The target was a serine/threonine protein kinase from Cystobacterineae, possibly just one domain of it.

Target sequence: MRIIKRSLLCLCGALLLTTSFGCPATGAGRVALRPDGTPGPEECPEEALKAMRYLRLSVGDSALATLDVNQTDTSPITLYDGPVESMLDEDLGPLESPTRLYGRVWTGGSQVVIRYYAAHPPGGDKVPICAVARLAKGQLKKLPGSKPGMAILEFSVAGVYTVNEFR

Starting nanobody, numbered sequentially along the chain: QVQLQESGGGLVQAGGSLRLSCAASGTISLIYETGWYRQAPGKEREFVAAIKINGIKNYADSVKGRFTISRDNAKNTVYLQMNSLKPEDTAVYYCAVILVGRENFEIFDYWGQGTQVTVSS

Folding the sequences together gives this model.
């Protein structure tokens, strides 16, 4: 667990009563950006680590996924900063296709970053996880025409792999 | 690597039907998309139809309603059912796949050698 990389913006109980919304232990979303616009380090919550161990979802397990369930027939696709729902196209360890993945997109850097925080198998309960999207050489490259807050990607699919921390 | 073999081409009268097959063999990475393209003499190659790993299908406007793409995963084979054929459908039909490598999710494409479809008036 890389506790030293916790957001300094959210002390557990920071600003007393009104700031629990920003606490990293409960939120998938707010993380400090690096100078290049990519999200900085973020711990995988203990509840996600426990859930992944229970399910036997191992760090490094990988599968192909459709990046945006709302863009089903396009290449290239456009992704925007903020929440994203992806769909597994094959099994990710014990998570059977078509499991929905819930994550966030950052477009501010030279490459797109997507981090996933939950999975929802059909007919099952939503499960906390930690996973990232990757494509060719481990990164999601932006095409010309990308603008602040949005990125154009050549492919509608990427590899998703399980992690125990967000680097 | 992957090898693609197209089959099912031939001579057919206008209004007729043909079913093209694209069989994949060799070391199989993840097949993200299998597509059909065609090229008539003196023209540029054009997109016809494709099916993605998630089952989404796309068609060129010129073939919508007449052509149907499908896949048999057990045989690693993609089919193009071509109905209501017109003389302008005459072309060499090529199968192409987009592969995603499992290790690093690298993207490759491979093309078949083509199969002739001739539609007579």
């Amino acid at each position: 667990m890389r506790i030293i990389k916790r957001s300094l913006l959210c002390l557990c109980g920071a600003l007393l009563l009104t700031t629990s919304f920003g606490c990293p232990a409960t939120g998938a979303g707010r993380v400090a950006l690096r100078p290049d616009g990519t999200p900085g380090p973020e711990e995988c919550p203990e509840e996600a680590l426990k859930a992944m161990r229970y399910l036997r979802l191992s760090v490094g397990d990988s599968a192909l996924a459709t990046l945006d369930v709302n863009q089903t027939d396009t290449s290239p696709i456009t992704l925007y900063d903020g929440p994203v729902e992806s769909m597994l196209d094959e099994d990710l360890g014990p998570l059977e296709s078509p499991t929905r993945l819930y994550g966030r997109v950052w477009t501010g850097g030279s490459q797109v970053v997507i981090r996933y925080y939950a999975a929802h198998p059909p007919g099952g309960d939503k499960v906390p996880i930690c996973a990232v999207a990757r494509l060719a050489k481990g990164q999601l490259k932006k095409l010309p025409g990308s603008k602040p807050g949005m990125a154009i990607l050549e492919f509608s699919v990427a590899g998703v792999y399980t992690v125990n921390e967000f680097r | 690597q992957v090898q693609l073999q197209e089959s099912g081409g031939g001579l057919v009268q206008a209004g007729g039907s043909l079913r093209l097959s694209c069989a994949a063999s060799g070391t199989i990475s993840l097949i993200y998309e299998t597509g059909w393209y065609r090229q008539a003499p003196g023209k540029e190659r054009e997109f016809v139809a494709a099916i993605k790993i998630n089952g989404i299908k796309n068609y060129a406007d010129s073939v919508k309603g007449r052509f149907t793409i499908s896949r048999d995963n057990a045989k690693n084979t993609v089919y193009l059912q071509m109905n209501s054929l017109k003389p302008e459908d005459t072309a060499v039909y090529y199968c192409a796949v987009i592969l995603v490598g499992r290790e690093n999710f690298e993207i490759f494409d491979y093309w078949g050698q083509g199969t002739q479809v001739t539609v007579s008036s």

None of these binders was made or assayed, so every structure and outcome here is a computed prediction.

The first round paired Y32L in the nanobody's CDR1 with N58D in CDR2, and the result was a predicted loss. Y32 had hydrogen-bonded to the target's S156 and packed against V157, while N58 had grazed its D73. The variant had no reliable pose. A new negative charge near D73 may have been unwelcome, but neither swap was tested alone.

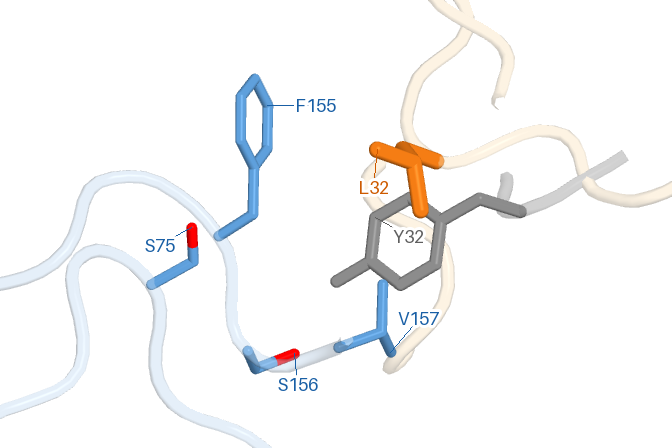
Y32L near target S156 and V157, with the old side chain in gray, the new one in orange and target residues in blue, as in all the close-ups. These views use one predicted model apiece and draw its polar contacts as dashes; only those that persist from model to model count as bonds in the text.

Round two tried Y32F, which left predicted binding about the same. Without its hydroxyl, the ring lost the bond to target S156 and, in a shifted pose, lay against L64, D89 and V157. Binder K52 gained a hydrogen bond to target T66, but binder D109 came close to the like-charged E154. These effects may have cancelled, and the starting sequence remained the working design.

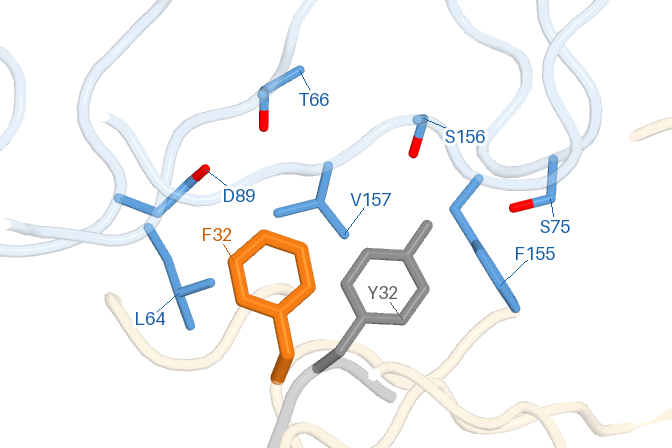
Y32F among target L64, D89, S156 and V157.

In round three, N54R in CDR2 and F105Q in CDR3 together came out behind in the prediction. N54 had only brushed the target's T66 and D89, whereas F105 had packed against its S62, L64, L135 and G159. No dependable pose emerged. Polar glutamine plausibly suited that largely nonpolar patch poorly, though the arginine may have contributed.

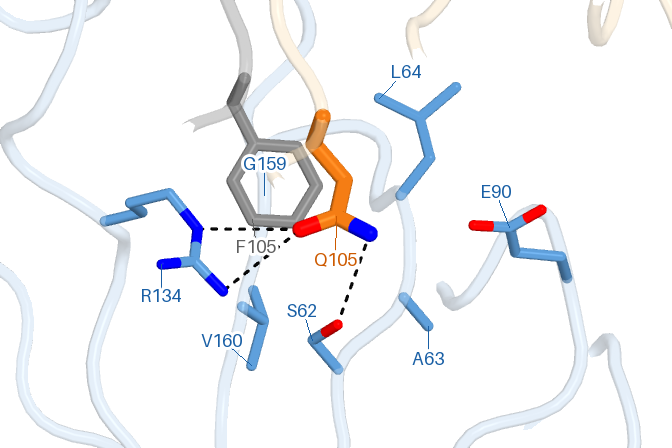
F105Q beside target S62, A63, L64 and G159.

Round four combined I53L and I56S in CDR2, with no real change in the prediction. Residue 53 went from packing on target D89 to skimming L64, and the small serine kept only a light touch on target T72 and D73. That packing seemed dispensable here, but the pair was not kept.

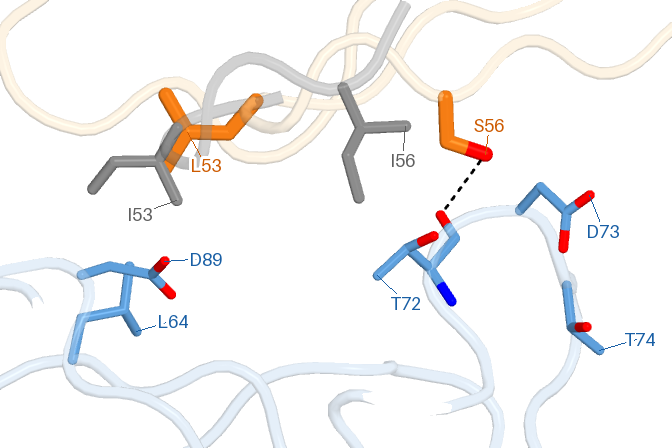
I53L and I56S with target L64, T72, D73 and D89.

L30A, the CDR1 swap of round five, was predicted to improve binding. The leucine had rested on target L64 and E90, and alanine made no lasting contact. Elsewhere, binder I107 gained a backbone hydrogen bond to target Q139, so removing bulk may have let CDR3 settle better. This became the working design.

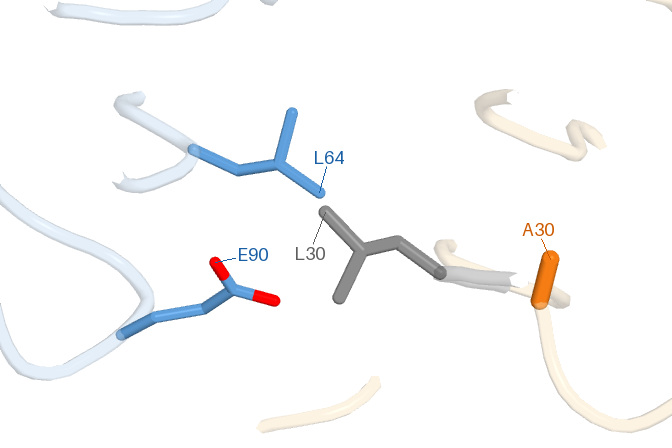
L30A next to target L64 and E90.

Round six made the CDR3 swap N104F, and the prediction stayed level. Both residues formed the same backbone-to-backbone hydrogen bond with target A136. Such a bond needs no particular side chain, and the ring added no contact. The working design kept its asparagine.

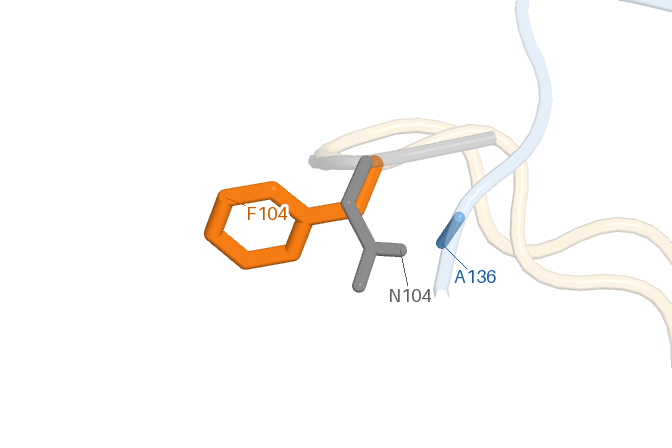
N104F beside target A136.

With R102G in CDR3, round seven gave a predicted loss. The arginine had formed a salt bridge with target E90, and glycine held no steady contact. Hydrogen bonds from binder Y32 to target T66 and from binder I107 to target Q139 also vanished. The charge pair probably helped position the loop, which glycine may also have made floppier.

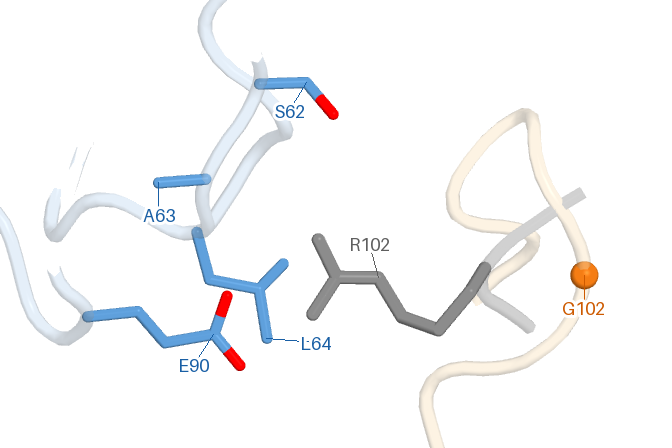
R102G near target L64 and E90.

Round eight brought Y32A and E33I into CDR1, and the pair came out ahead in the prediction. By then Y32 had been packing on the target's L64, D89 and V157 and hydrogen-bonding to T66 and D89, while alanine merely grazed L64. Residue 33 exchanged a faint contact with target T74 for faint ones with S156 and V157. Binder K52 gained a bond to T66, and binder N54 lost one to D89. Less bulk, or one less charge beside nonpolar V157, may have helped, but the credit could not be divided. Both swaps entered the working design.

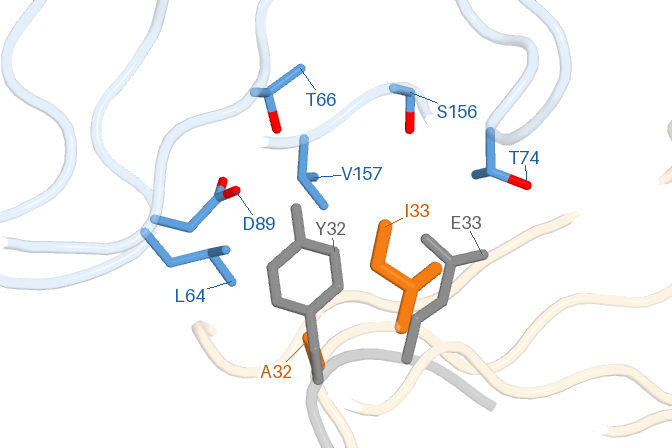
Y32A and E33I with target L64, T66, T74, D89 and V157.

Round nine joined Y59N in CDR2 to N104F, for a large predicted loss. Neither residue at 59 made steady contact with the target. Residue 104 kept its backbone bond to target A136 but stopped packing on it, and binder I107 lost its bond to Q139. Since N104F had been neutral in an earlier background, Y59 may have supported the nanobody's own structure, but the contacts did not settle this.

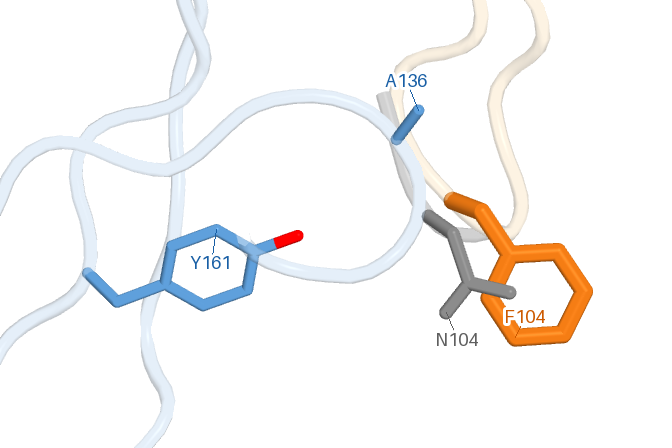
N104F with target A136 and Y161.

F108S in CDR3 made little predicted difference in round ten. Neither phenylalanine nor serine engaged the target consistently, which fit the tolerance for so different a side chain. The working design stayed as it was.

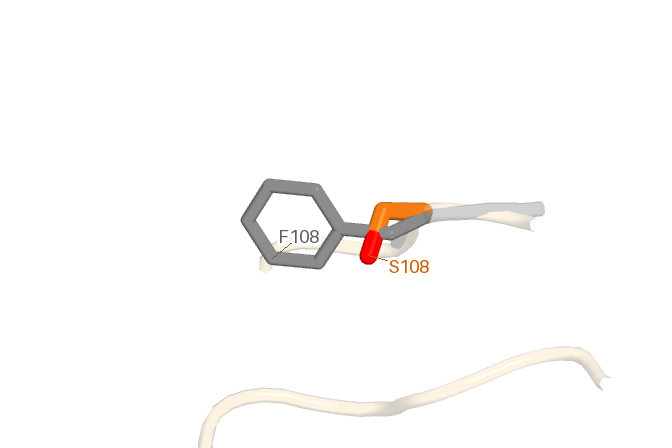
F108S, with no target residue close enough to be drawn.

The round eleven variant, carrying I33H and K52H, was predicted to bind far worse. Residue 33 lost its light contacts with target S156 and V157, and residue 52 now just brushed target T66 instead of hydrogen-bonding to it. A new backbone bond from binder F105 to target A136 did not compensate. Histidine may have lacked lysine's reach at one site and been too polar at the other.

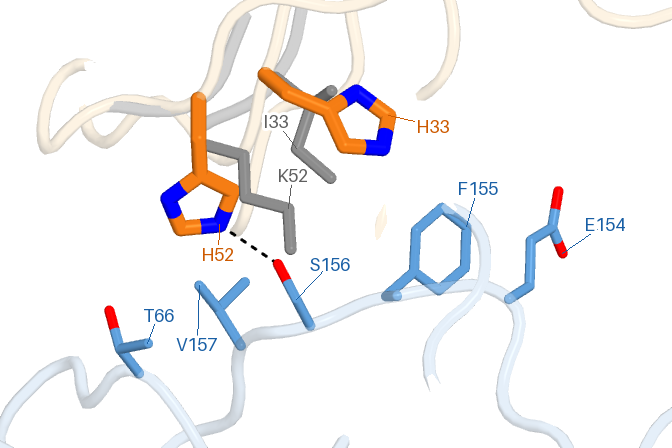
K52H and I33H near target T66, S156 and V157, with the old binder laid onto the new pose.

In round twelve, N54D and I107V together were predicted to impair binding severely. N54 had packed on target D89 and hydrogen-bonded to S97. I107 had packed on target L135 and F155 while making its backbone bond to Q139. The variant could not be placed with confidence. Aspartate could have repelled D89, and the shorter valine could have loosened the hydrophobic packing.

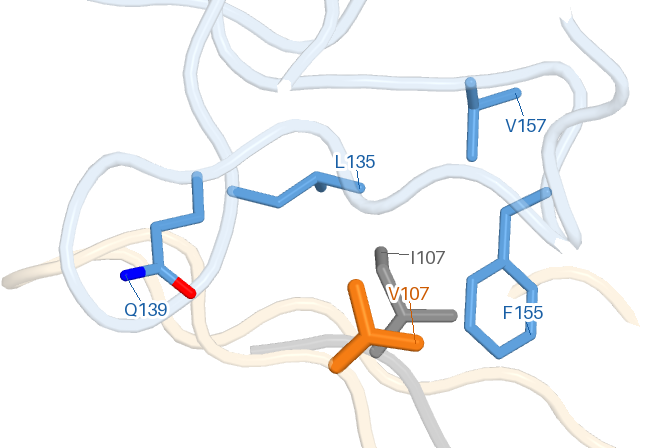
I107V with target L135, Q139, F155 and V157.

Round thirteen exchanged two CDR3 side chains through F105I and I107F, and fell far behind in the prediction. F105 had spanned the target's S62, A63, L64, G159 and Y161, with I107 against its L135 and F155. No convincing pose remained. Because the overall composition was unchanged, shape and placement apparently mattered beyond hydrophobicity alone.

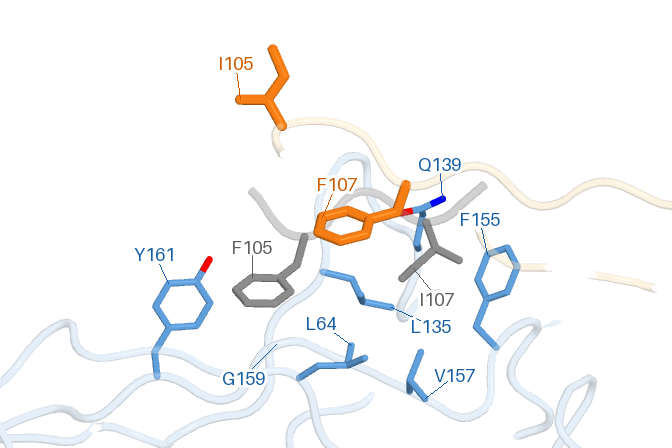
F105I and I107F near target L64, L135, F155 and Y161, with the variant laid onto the earlier design's pose.

A large predicted loss followed N104D and F105G in round fourteen. N104 had lain against target A136 and bonded to its backbone, and F105 had covered the neighboring strands. The pose became uncertain. Glycine left nothing to fill the ring's place, a likely cost, although the added charge was not examined separately.

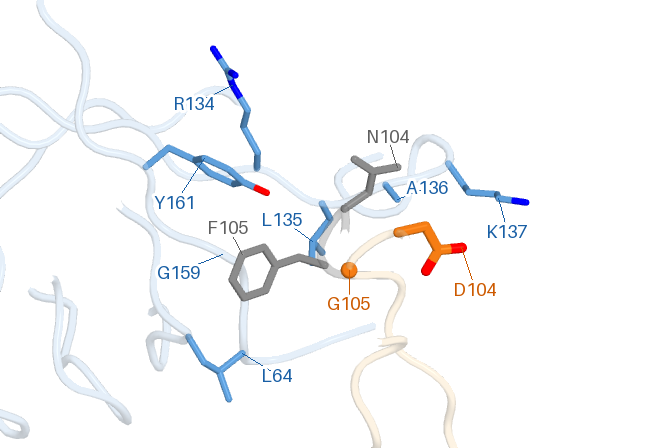
N104D and F105G near target L64, L135, A136 and Y161, with the variant laid onto the earlier design's pose.

Round fifteen tested I98N and F105L in CDR3, and predicted binding was much worse. I98 had lightly touched target F155 and V157, a nonpolar setting likely to disfavor asparagine. Leucine kept position 105 hydrophobic but lacked the flat ring that had lain over target G159. With no trustworthy pose, either swap could have been responsible.

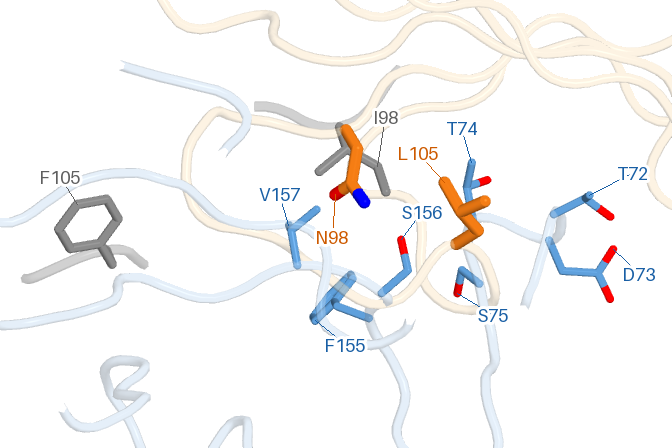
I98N and F105L, with target T74, F155 and V157 drawn and the variant laid onto the earlier design's pose.

F105L returned with I53V in round sixteen, again coming out far behind in the prediction. I53 had only skimmed target D89 and E90, compared with the broad packing of F105, and the variant had no well-defined pose. Losing the ring was the common thread in several such losses, which implicated it without isolating it.

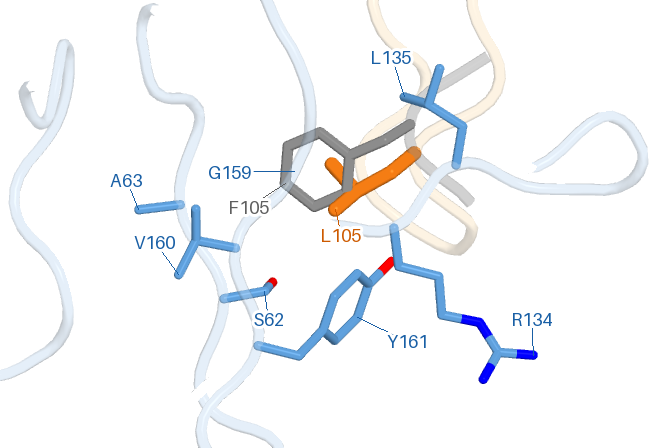
F105L among target S62, A63, L135, G159 and Y161.

Round seventeen tried I53L alone, and it was predicted to impair binding. Leucine retained the faint contacts with target D89 and E90 and also brushed L64. Binder N54 regained its bond to D89, but binder K52 lost its bond to T66 and framework residue F47 came off target D73. The different branching may have nudged CDR2. Since the swap had been tolerated alongside I56S, its cost seemed to depend on the surrounding sequence.

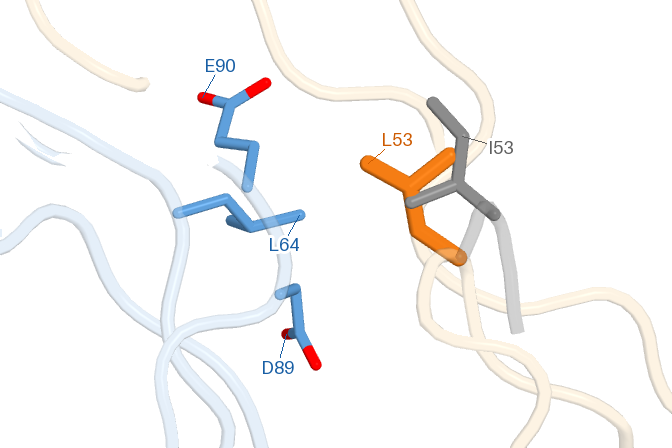
I53L beside target L64, D89 and E90.

Round eighteen combined I98L and G101R in CDR3 and produced a predicted gain. Where isoleucine had grazed target F155 and V157, leucine packed against T74 and F155. Neither residue at 101 held a steady contact. Binder I33 now packed on target V157, binder F105 reached L135, and framework Y37 hydrogen-bonded to the backbone of T74. Binder F47 and V100 lost their packing on D73 and L64, respectively. A closer fit at 98 was a plausible cause, though arginine could have acted indirectly by shaping the loop. Both swaps were kept.

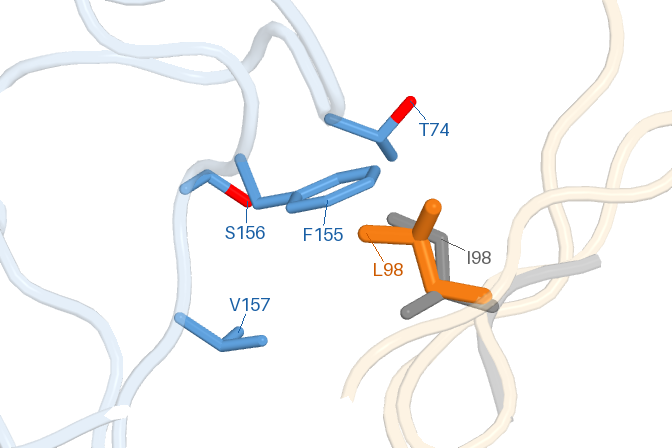
I98L with target T74, F155, S156 and V157.

That working design was the best overall, carrying L30A, Y32A, E33I, I98L and G101R. It was predicted to bind far better than the starting nanobody, with a confidently modelled interface.

Final sequence: QVQLQESGGGLVQAGGSLRLSCAASGTISAIAITGWYRQAPGKEREFVAAIKINGIKNYADSVKGRFTISRDNAKNTVYLQMNSLKPEDTAVYYCAVLLVRRENFEIFDYWGQGTQVTVSS

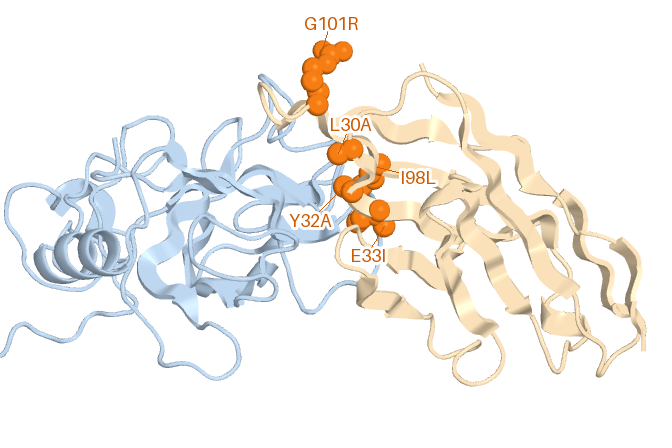
The whole final complex, with the target in pale blue, the binder in pale orange and the side chains that differ from the start as orange spheres.

Taken together, the predictions favored a closely fitted hydrophobic center. That meant phenylalanine at binder position 105, over the target's strands around L64, G159 and Y161, and isoleucine at 107, against L135, F155 and V157. Leucine at 98 and isoleucine at 33 extended the packing toward target T74, and alanines suited binder positions 30 and 32. Apart from L30A, these preferences rested on paired swaps.

Around that center, the favored design held polar partners: binder R102 for target E90, K52 for T66, N54 for S97 and Y37 for T74. Backbone hydrogen bonds also tied CDR3 to target A136 and Q139.

The predictions argued against removing R102 or, in the later background, putting leucine at 53. With less certainty about the individual swaps, they also disfavored replacing F105, resizing I107, removing Y59, putting histidine at 33 and 52 or asparagine at 98, and adding acidic side chains near the target's D73 and D89.